# An antibody Fv against a heavy-metal-associated domain

The target was a heavy-metal-associated domain-containing protein from Lactobacillales, possibly a single domain of it. Its binding site spanned two helical stretches and their adjoining loops.

Target sequence: MKQVISIENMSCQNCAKHVTEQLKALPGVSQVEVSLEDNVAQVETNQEHSLQDYQAALEDTIYKAIAVN

Starting Fv: VH: EVQLVQSGAEVKKPGESLKISCKGSGYNVALYWIGWVRQMPGKGLEWMGIIAFYNSEIRYSPSFQGQVTISADKSISTAYLQWSSLKASDTAMYYCARGQYRINRYRFWGQGTLVTVSS VL: DIVMTQSPDSLAVSLGERATINCKSSQSLDDDGDGDSKLAWYQQKPGQPPKLLIYWASTRASGVPDRFSGSGSGTDFTLTISSLQAEDVAVYYCQQTLEYPITFGQGTKVEIK

Modelled complex:
């Protein structure tokens, strides 16, 4: 299944790699595609995650998950 | 609040078995891993291994592979470190720490369990 | 296994002076050339667990005073305490976070001169 996450503070070259690494740490996540332009991450997962789960995955970073669309 | 609470200090003799615990609270344990770190008296930190709660996947340090058993019980949010036959050289402080899949910086630590093994 | 080597083993610094701790890895900690090295720093006071100070070589963890800074890339890293305070007396460890098995430096003890 696919989930689209709105993420704040993605303004740098390394932001996509940081967010990809952190979101792939969630159980069941296999692929993450980040659009810096759209401020979203598209997540391919076999396990649906809540906004709280995505917020937890980014907890130790400057990135903030603000919505699951 | 995220907390990791470890079982109490142990005084053991060589050859005895031991299982120490690390209980997580204040967070969704199913999203995280628990790592184990040894610190021998007056020495540095040694990474022993790490386990995922949601599927019990384990990674051991080669130095500890076959020397200890790491396990978890998701239903009580508890990870374990276990010896079948203790040696005097197992005398150390043992810490647990909360990790994530391949993200091995550790922000949250247990208070430590002192294990003393002497004849 | 990635070997982490710290220098010096111990360091005596007057209050308010700069403390500098070096860490060297046996191989590059740069992941995919992304510019962030997989290197963390910890502080450990007697009788306490380690406390995370720095990750990605230079990113300060939440709640860590700004007198602590990390720098370096590749194989050479530095932790700097810009103005040593009494509460900074501790042992400091670097840690590579790049690959299993995870490894730490041997530690650097910081004392007040």
């Amino acid at each position: 299944m696919k989930q689209v996450i709105s993420i704040e503070n993605m303004s740098c070259q390394n932001c996509a790699k940081h967010v990809t690494e952190q979101l792939k740490a969630l159980p069941g996540v296999s692929q993450v595609e980040v659009s810096l332009e759209d401020n979203v991450a598209q997540v391919e997962t076999n396990q649906e995650h809540s906004l709280q789960d995505y917020q937890a995955a980014l907890e130790d970073t400057i990135y903030k998950a603000i919505a699951v669309n | 609040e995220v907390q990791l609470v470890q079982s109490g200090a142990e005084v053991k003799k060589p050859g005895e078995s031991l299982k120490i615990s690390c209980k997580g609270s204040g967070y969704n344990v199913a999203l995280y891993w628990i790592g184990w770190v040894r610190q021998m008296p007056g020495k540095g930190l040694e990474w022993m291994g790490i386990i995922a709660f949601y599927n019990s996947e384990i990674r051991y340090s080669p130095s500890f592979q076959g020397q200890v058993t790491i396990s978890a019980d998701k239903s009580i949010s508890t990870a374990y470190l276990q010896w079948s036959s203790l040696k005097a050289s197992d005398t150390a402080m043992y810490y647990c720490a909360r990790g994530q899949y391949r993200i091995n910086r550790y922000r949250f630590w247990g208070q430590g369990t002192l294990v003393t093994v002497s004849s | 296994d990635i070997v982490m080597t710290q220098s010096p083993d111990s360091l005596a610094v007057s209050l308010g002076e700069r403390a500098t701790i070096n860490c060297k890895s046996s191989q590059s900690l740069d992941d995919d050339g992304d510019g962030d090295s997989k290197l963390a720093w910890y502080q450990q006071k007697p009788g306490q667990p380690p406390k995370l100070l720095i990750y990605w070589a230079s990113t300060r963890a939440s709640g860590v005073p700004d007198r602590f800074s990390g720098s370096g890339s590749g194989t050479d890293f530095t932790l700097t305490i810009s103005s040593l305070q009494a509460e900074d007396v501790a042992v400091y460890y670097c840690q590579q976070t790049l690959e299993y098995p995870i490894t730490f430096g041997q530690g650097t003890k910081v004392e007040i001169k």

Binding was never measured: every structure and outcome here was predicted by computation. Binder residues are marked HC (heavy chain) or LC (light chain) and numbered sequentially along each chain. Each variant was built from, and compared with, the best design so far, called the parent.

## CDR-H1 and the neighbouring loops

The first variant combined HC p.Leu31Arg and HC p.Arg102Ser. HC Leu31 had rested against target Leu26, Pro27 and Asp53, whereas HC Arg102 had no stable contact. These mutations were predicted to impair engagement severely. The variant could not be placed reliably; putting a charge on a partly nonpolar patch may have contributed.

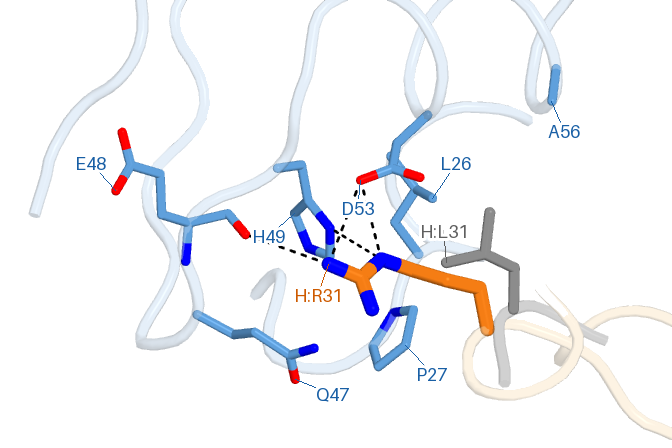
HC p.Leu31Arg near target Leu26, Pro27 and Asp53, with the old side chain gray, the new one orange and target residues blue. The close-ups each come from a single predicted structure, whose polar contacts are dashed; the text goes by what most predictions agree on, which may be fewer bonds.

HC p.Tyr32Pro and HC p.Ile103Leu replaced a tyrosine that grazed target Ala56 and Glu59 and an isoleucine lying against target Glu21 and Gln22. The computed outcome was a large loss. No dependable binding mode emerged, possibly because proline, which restricts the backbone, distorted CDR-H1.

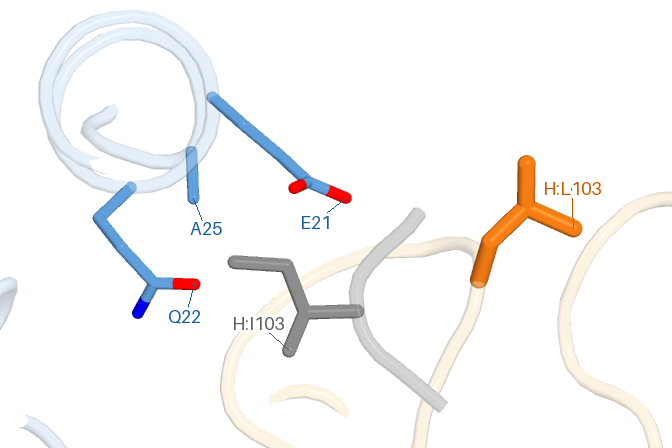
HC p.Ile103Leu, overlaid on the parent's pose, with target Glu21, Gln22 and Ala25.

HC p.Leu31Trp altered the same leucine as before, while LC p.Trp56His replaced a ring touching target His18. Compared with the parent, this variant showed a large loss of predicted affinity. Its position was again uncertain, so crowding by the new tryptophan and lost coverage from the smaller histidine remained only possibilities.

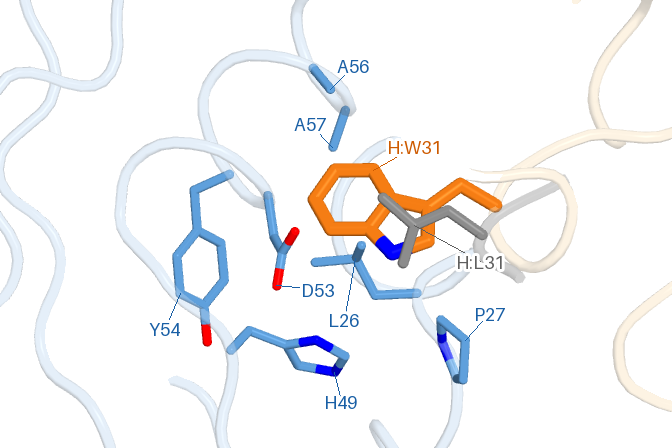
HC p.Leu31Trp with target Leu26, Pro27 and Asp53.

## The light-chain surface

LC p.Asp32Gln and LC p.Asp34Trp removed charges from CDR-L1. LC Asp32 had brushed target Lys17, and LC Asp34 had made a backbone hydrogen bond with target Asn14. Engagement was expected to be enhanced, and this variant became the parent. The glutamine remained peripheral, but the tryptophan lay across target Gln13, Asn14 and Lys17, suggesting a benefit from broader packing.

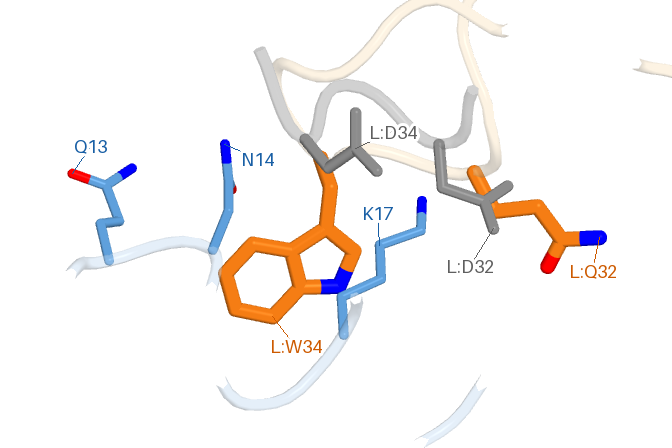
LC p.Asp34Trp and LC p.Asp32Gln with target Gln13, Asn14 and Lys17.

LC p.Tyr55Met was next paired with LC p.Thr59Asn. The framework tyrosine had hydrogen-bonded to the backbone of target Asp60; the threonine had no persistent contact. The modelled outcome was a large loss. Methionine leaned on target Asp60, and asparagine just reached target His18. Although LC Trp56 gained contacts, the missing hydrogen bond may have mattered in this setting.

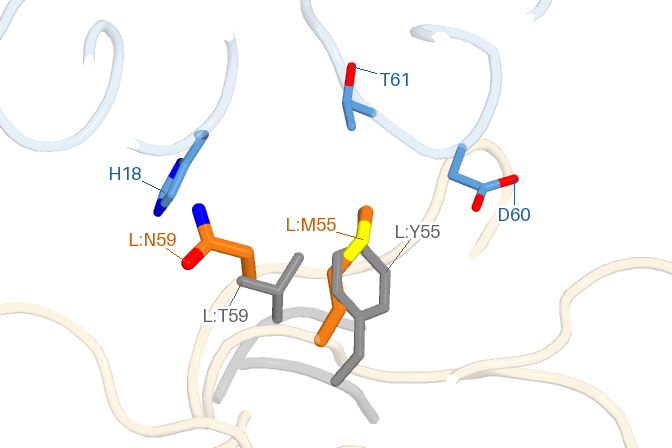
LC p.Tyr55Met and LC p.Thr59Asn with target His18, Asp60 and Thr61.

LC p.Tyr55Met was then combined with LC p.Ile102Leu, at a CDR-L3 position off the interface. Predicted affinity fell far below the parent's. Methionine touched target Asp60 and Thr61, the leucine stayed out of contact, and HC Leu31 lost target Leu26. Suspicion fell on the shared methionine, though it had not been tested alone.

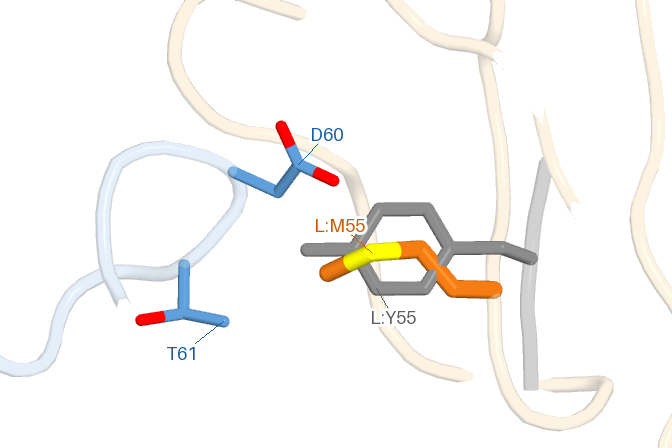
LC p.Tyr55Met with target Asp60 and Thr61.

Another variant carried HC p.Ile103Leu, LC p.Trp34Asp and LC p.Lys38Tyr. The isoleucine had contacted target Gln22 and Ala25, the tryptophan had covered target Gln13, Asn14 and Lys17, and the lysine had formed a salt bridge with target Glu21. Engagement was predicted to be impaired. The leucine kept similar contacts, but the tyrosine offered target Glu21 only packing and a neutral hydrogen bond, while the restored aspartate brought negative charge near it. Poorer charge complementarity was a plausible cause.

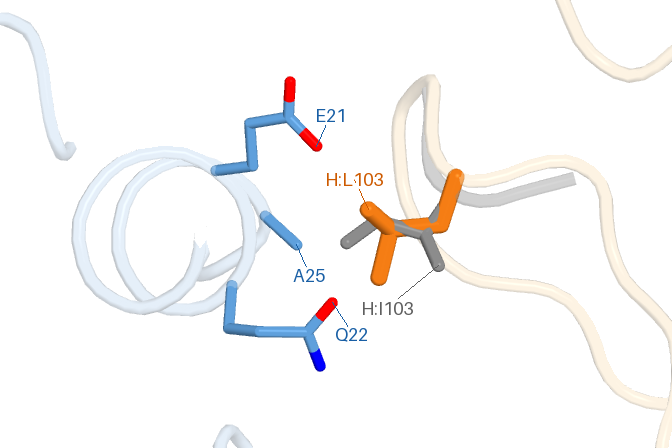
HC p.Ile103Leu with target Glu21, Gln22 and Ala25.

LC p.Asp31Gly and LC p.Asp36Ser changed other CDR-L1 aspartates. LC Asp31, although near the like-charged target Glu21, had held target Lys17 through packing, a salt bridge and a backbone hydrogen bond. LC Asp36 had hydrogen-bonded to target His18. The computed result was a loss. Serine kept its bond but glycine made no lasting contact, pointing to the release of target Lys17.

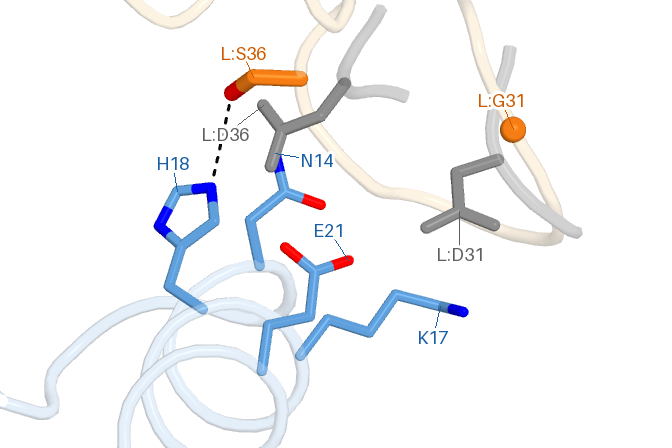
LC p.Asp36Ser and LC p.Asp31Gly with target Lys17, His18 and Glu21.

## Around the target's acidic loop

HC p.Leu31Arg returned alongside HC p.Arg105Gln and LC p.Asp36Glu. Besides the leucine's packing and the aspartate's bond to target His18, this involved an arginine that hydrogen-bonded to target Gln22 and paired with target Asp60. Relative to the parent, predicted affinity dropped sharply. No trustworthy complex was obtained, leaving the cause unresolved.

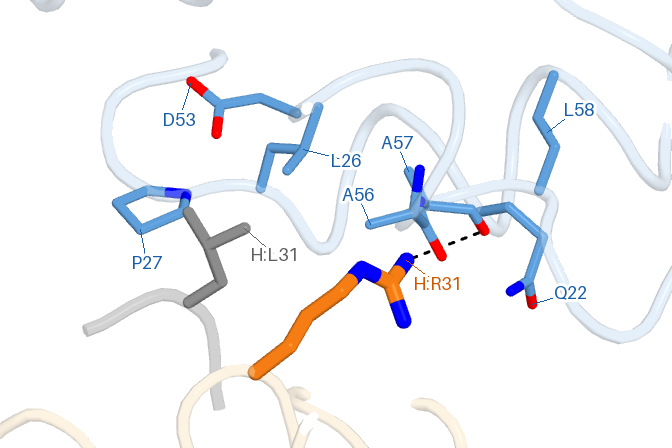
HC p.Leu31Arg with target Leu26, Pro27 and Asp53.

HC p.Arg107Asn was tried with LC p.Tyr55Met. The arginine, originally salt-bridged to target Asp60, now only skimmed it and target Glu59; the tyrosine still bonded to the target Asp60 backbone. Engagement was predicted to be enhanced, and both mutations entered the parent. Asparagine hydrogen-bonded to both acidic residues, and methionine rested on target Asp60. HC Tyr32 also gained a bond to target Glu59, and HC Gln100 to target Gln22. The short amide may have permitted a closer fit in which methionine became acceptable.

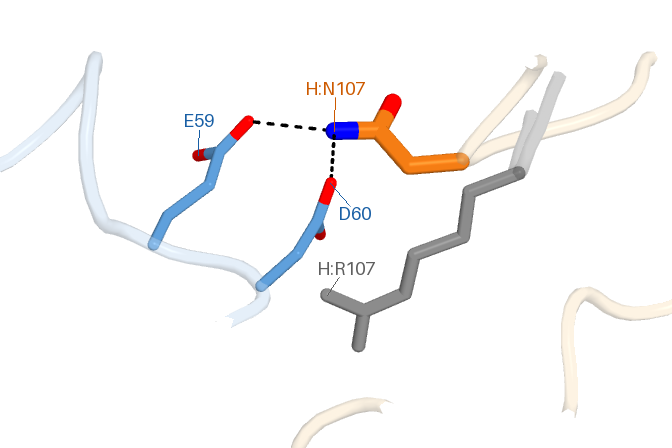
HC p.Arg107Asn with target Glu59 and Asp60.

HC p.Tyr101Met, LC p.Gly33Lys and LC p.Ser62Ala followed. The tyrosine had lain against target Pro27, the glycine had grazed target Lys17, and the serine had touched target Asp60 and shared a backbone hydrogen bond with it. The modelled outcome was a large loss. Alanine preserved that bond, but methionine scarcely reached target Pro27 and the lysine approached target Lys24. Both poorer packing and repulsion probably contributed.

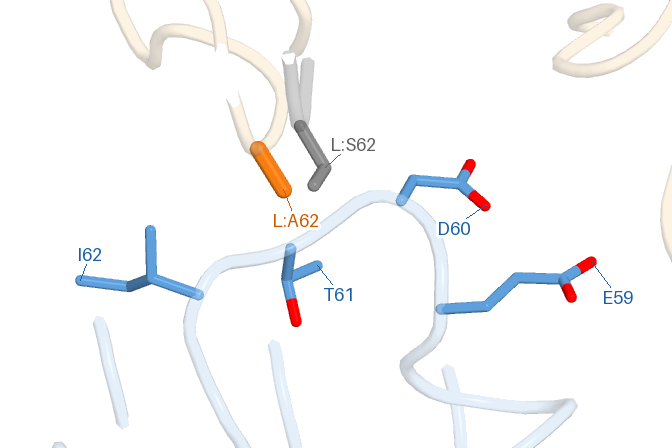
LC p.Ser62Ala with target Glu59, Asp60 and Thr61.

HC p.Tyr32Phe and LC p.Lys38Arg altered residues that bonded to target Glu59 and Glu21, respectively. The variant showed much lower predicted affinity than the parent. Arginine retained the salt bridge, but phenylalanine, lacking a hydroxyl, contacted target Ala56 instead. HC Gln100 also lost hydrogen bonds, suggesting that the hydroxyl supported a wider network.

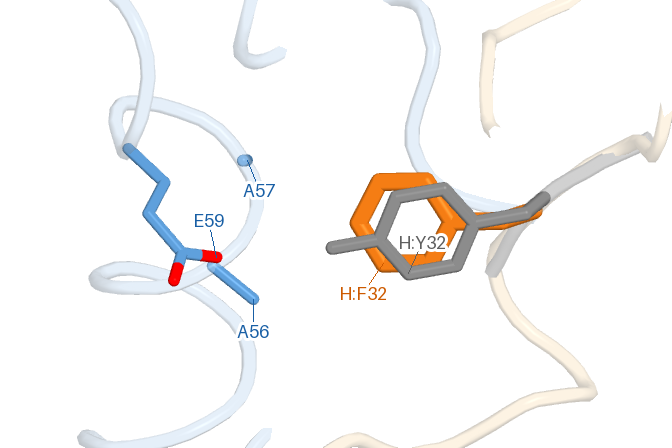
HC p.Tyr32Phe with target Ala56, Ala57 and Glu59.

LC p.Thr59Asn, LC p.Ala61Lys and LC p.Ile102Leu were introduced together. The threonine had been marginally in contact with target His18, the alanine likewise with target Asp60, and the isoleucine with nothing. Engagement was expected to be enhanced, and this variant became the parent. The lysine settled against target Asp60, the other positions changed little, and HC Gln100 gained a bond to target Glu59. A longer, positive side chain plausibly suited this acidic loop, although no salt bridge appeared and its effect was not isolated.

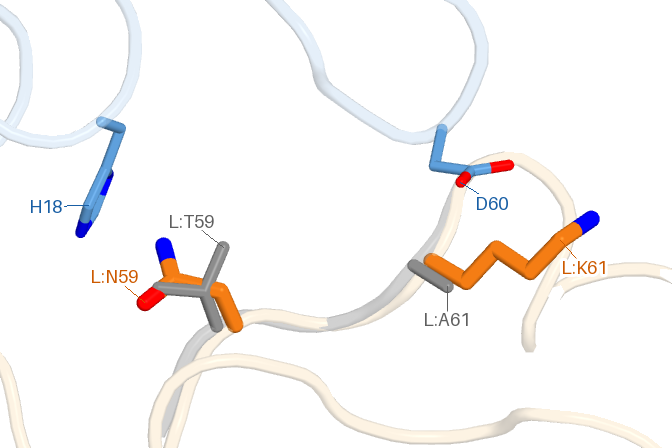
LC p.Ala61Lys and LC p.Thr59Asn with target His18 and Asp60.

## The heavy chain around target Pro27

HC p.Leu31Lys, HC p.Tyr32Phe and HC p.Tyr54Thr changed a leucine touching target Pro27 and Asp53, the tyrosine bonded to target Glu59, and a tyrosine against target Pro27. The computed outcome was a large loss. Lysine gained a salt bridge to target Asp53 and bonds to target His49 and the Glu48 backbone. However, phenylalanine again lost target Glu59, while HC Thr54 and HC Tyr101 both left target Pro27, which probably outweighed those gains.

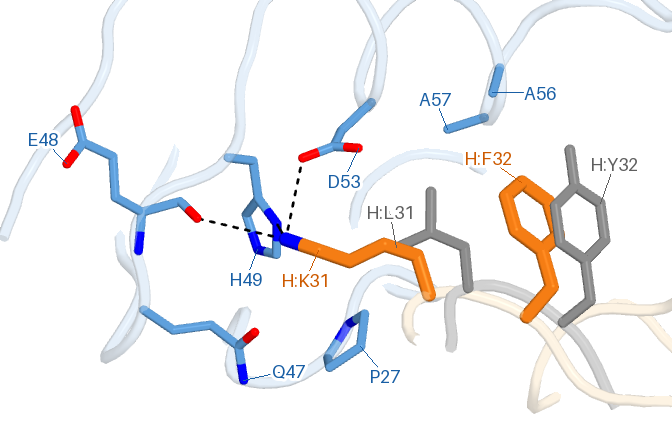
HC p.Leu31Lys and HC p.Tyr32Phe with target Pro27, His49, Asp53 and Ala56.

HC p.Tyr54Phe, HC p.Tyr101Trp and HC p.Arg102Thr replaced both tyrosines on target Pro27 and an arginine that touched target Ala25 and bonded to the target Lys24 backbone. Predicted affinity was lower than the parent's. Phenylalanine kept its contact, but tryptophan and threonine only brushed target Ala25, suggesting that CDR-H3 fitted less well.

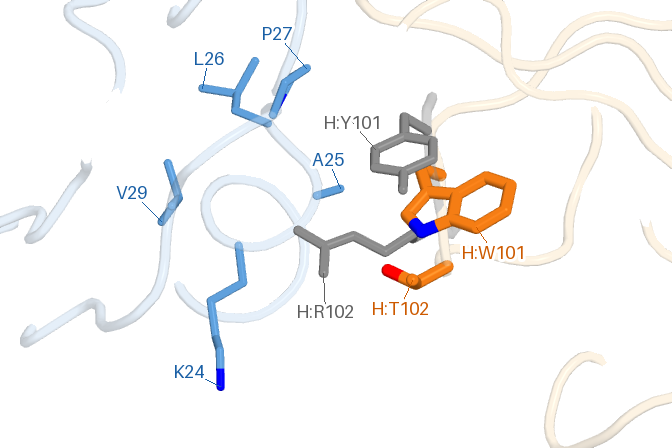
HC p.Arg102Thr and HC p.Tyr101Trp with target Lys24, Ala25 and Pro27.

## The interface as a whole

The best design carried HC p.Arg107Asn with LC p.Asp32Gln, p.Asp34Trp, p.Tyr55Met, p.Thr59Asn, p.Ala61Lys and p.Ile102Leu. It was predicted to bind far better than the starting Fv, with a confidently modelled interface.

Final Fv: VH: EVQLVQSGAEVKKPGESLKISCKGSGYNVALYWIGWVRQMPGKGLEWMGIIAFYNSEIRYSPSFQGQVTISADKSISTAYLQWSSLKASDTAMYYCARGQYRINRYNFWGQGTLVTVSS VL: DIVMTQSPDSLAVSLGERATINCKSSQSLDDQGWGDSKLAWYQQKPGQPPKLLIMWASNRKSGVPDRFSGSGSGTDFTLTISSLQAEDVAVYYCQQTLEYPLTFGQGTKVEIK

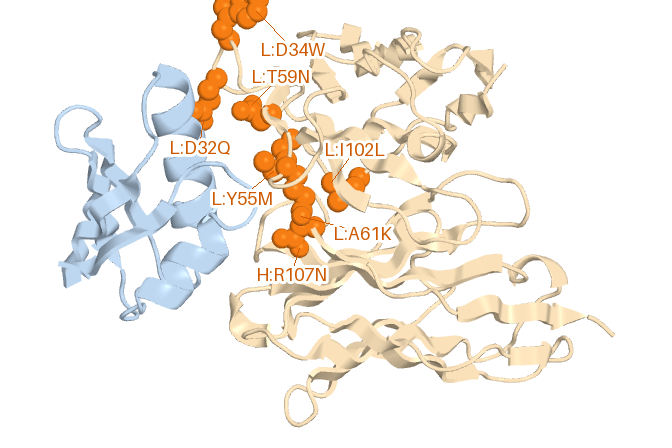
The final complex, with the target pale blue, the binder pale orange and side chains differing from the start as orange spheres.

Because mutations always came in groups, preferences at single positions were inferences. At target Glu59 and Asp60, the predictions favored hydrogen-bond donors (HC Tyr32, Gln100 and Asn107), positive side chains (HC Arg98 and LC Lys61), and a backbone bond from LC Ser62. LC Met55 was favored only alongside HC Asn107.

At target Pro27, they favored packing by HC Leu31, Tyr54 and Tyr101. Along the adjoining helix, they favored aromatic LC Trp56 over target His18, positive LC Lys38 opposite target Glu21, and HC Arg102, Ile103 and Arg105 around target Gln22, Lys24 and Ala25. Tryptophan was preferred to aspartate at LC 34, although it was not among the final interface contacts.

The predictions disfavored variants that put charge or bulk at HC 31, removed the HC Tyr32 hydroxyl, loosened the packing around target Pro27, or brought like charges near target Glu21 or Lys24.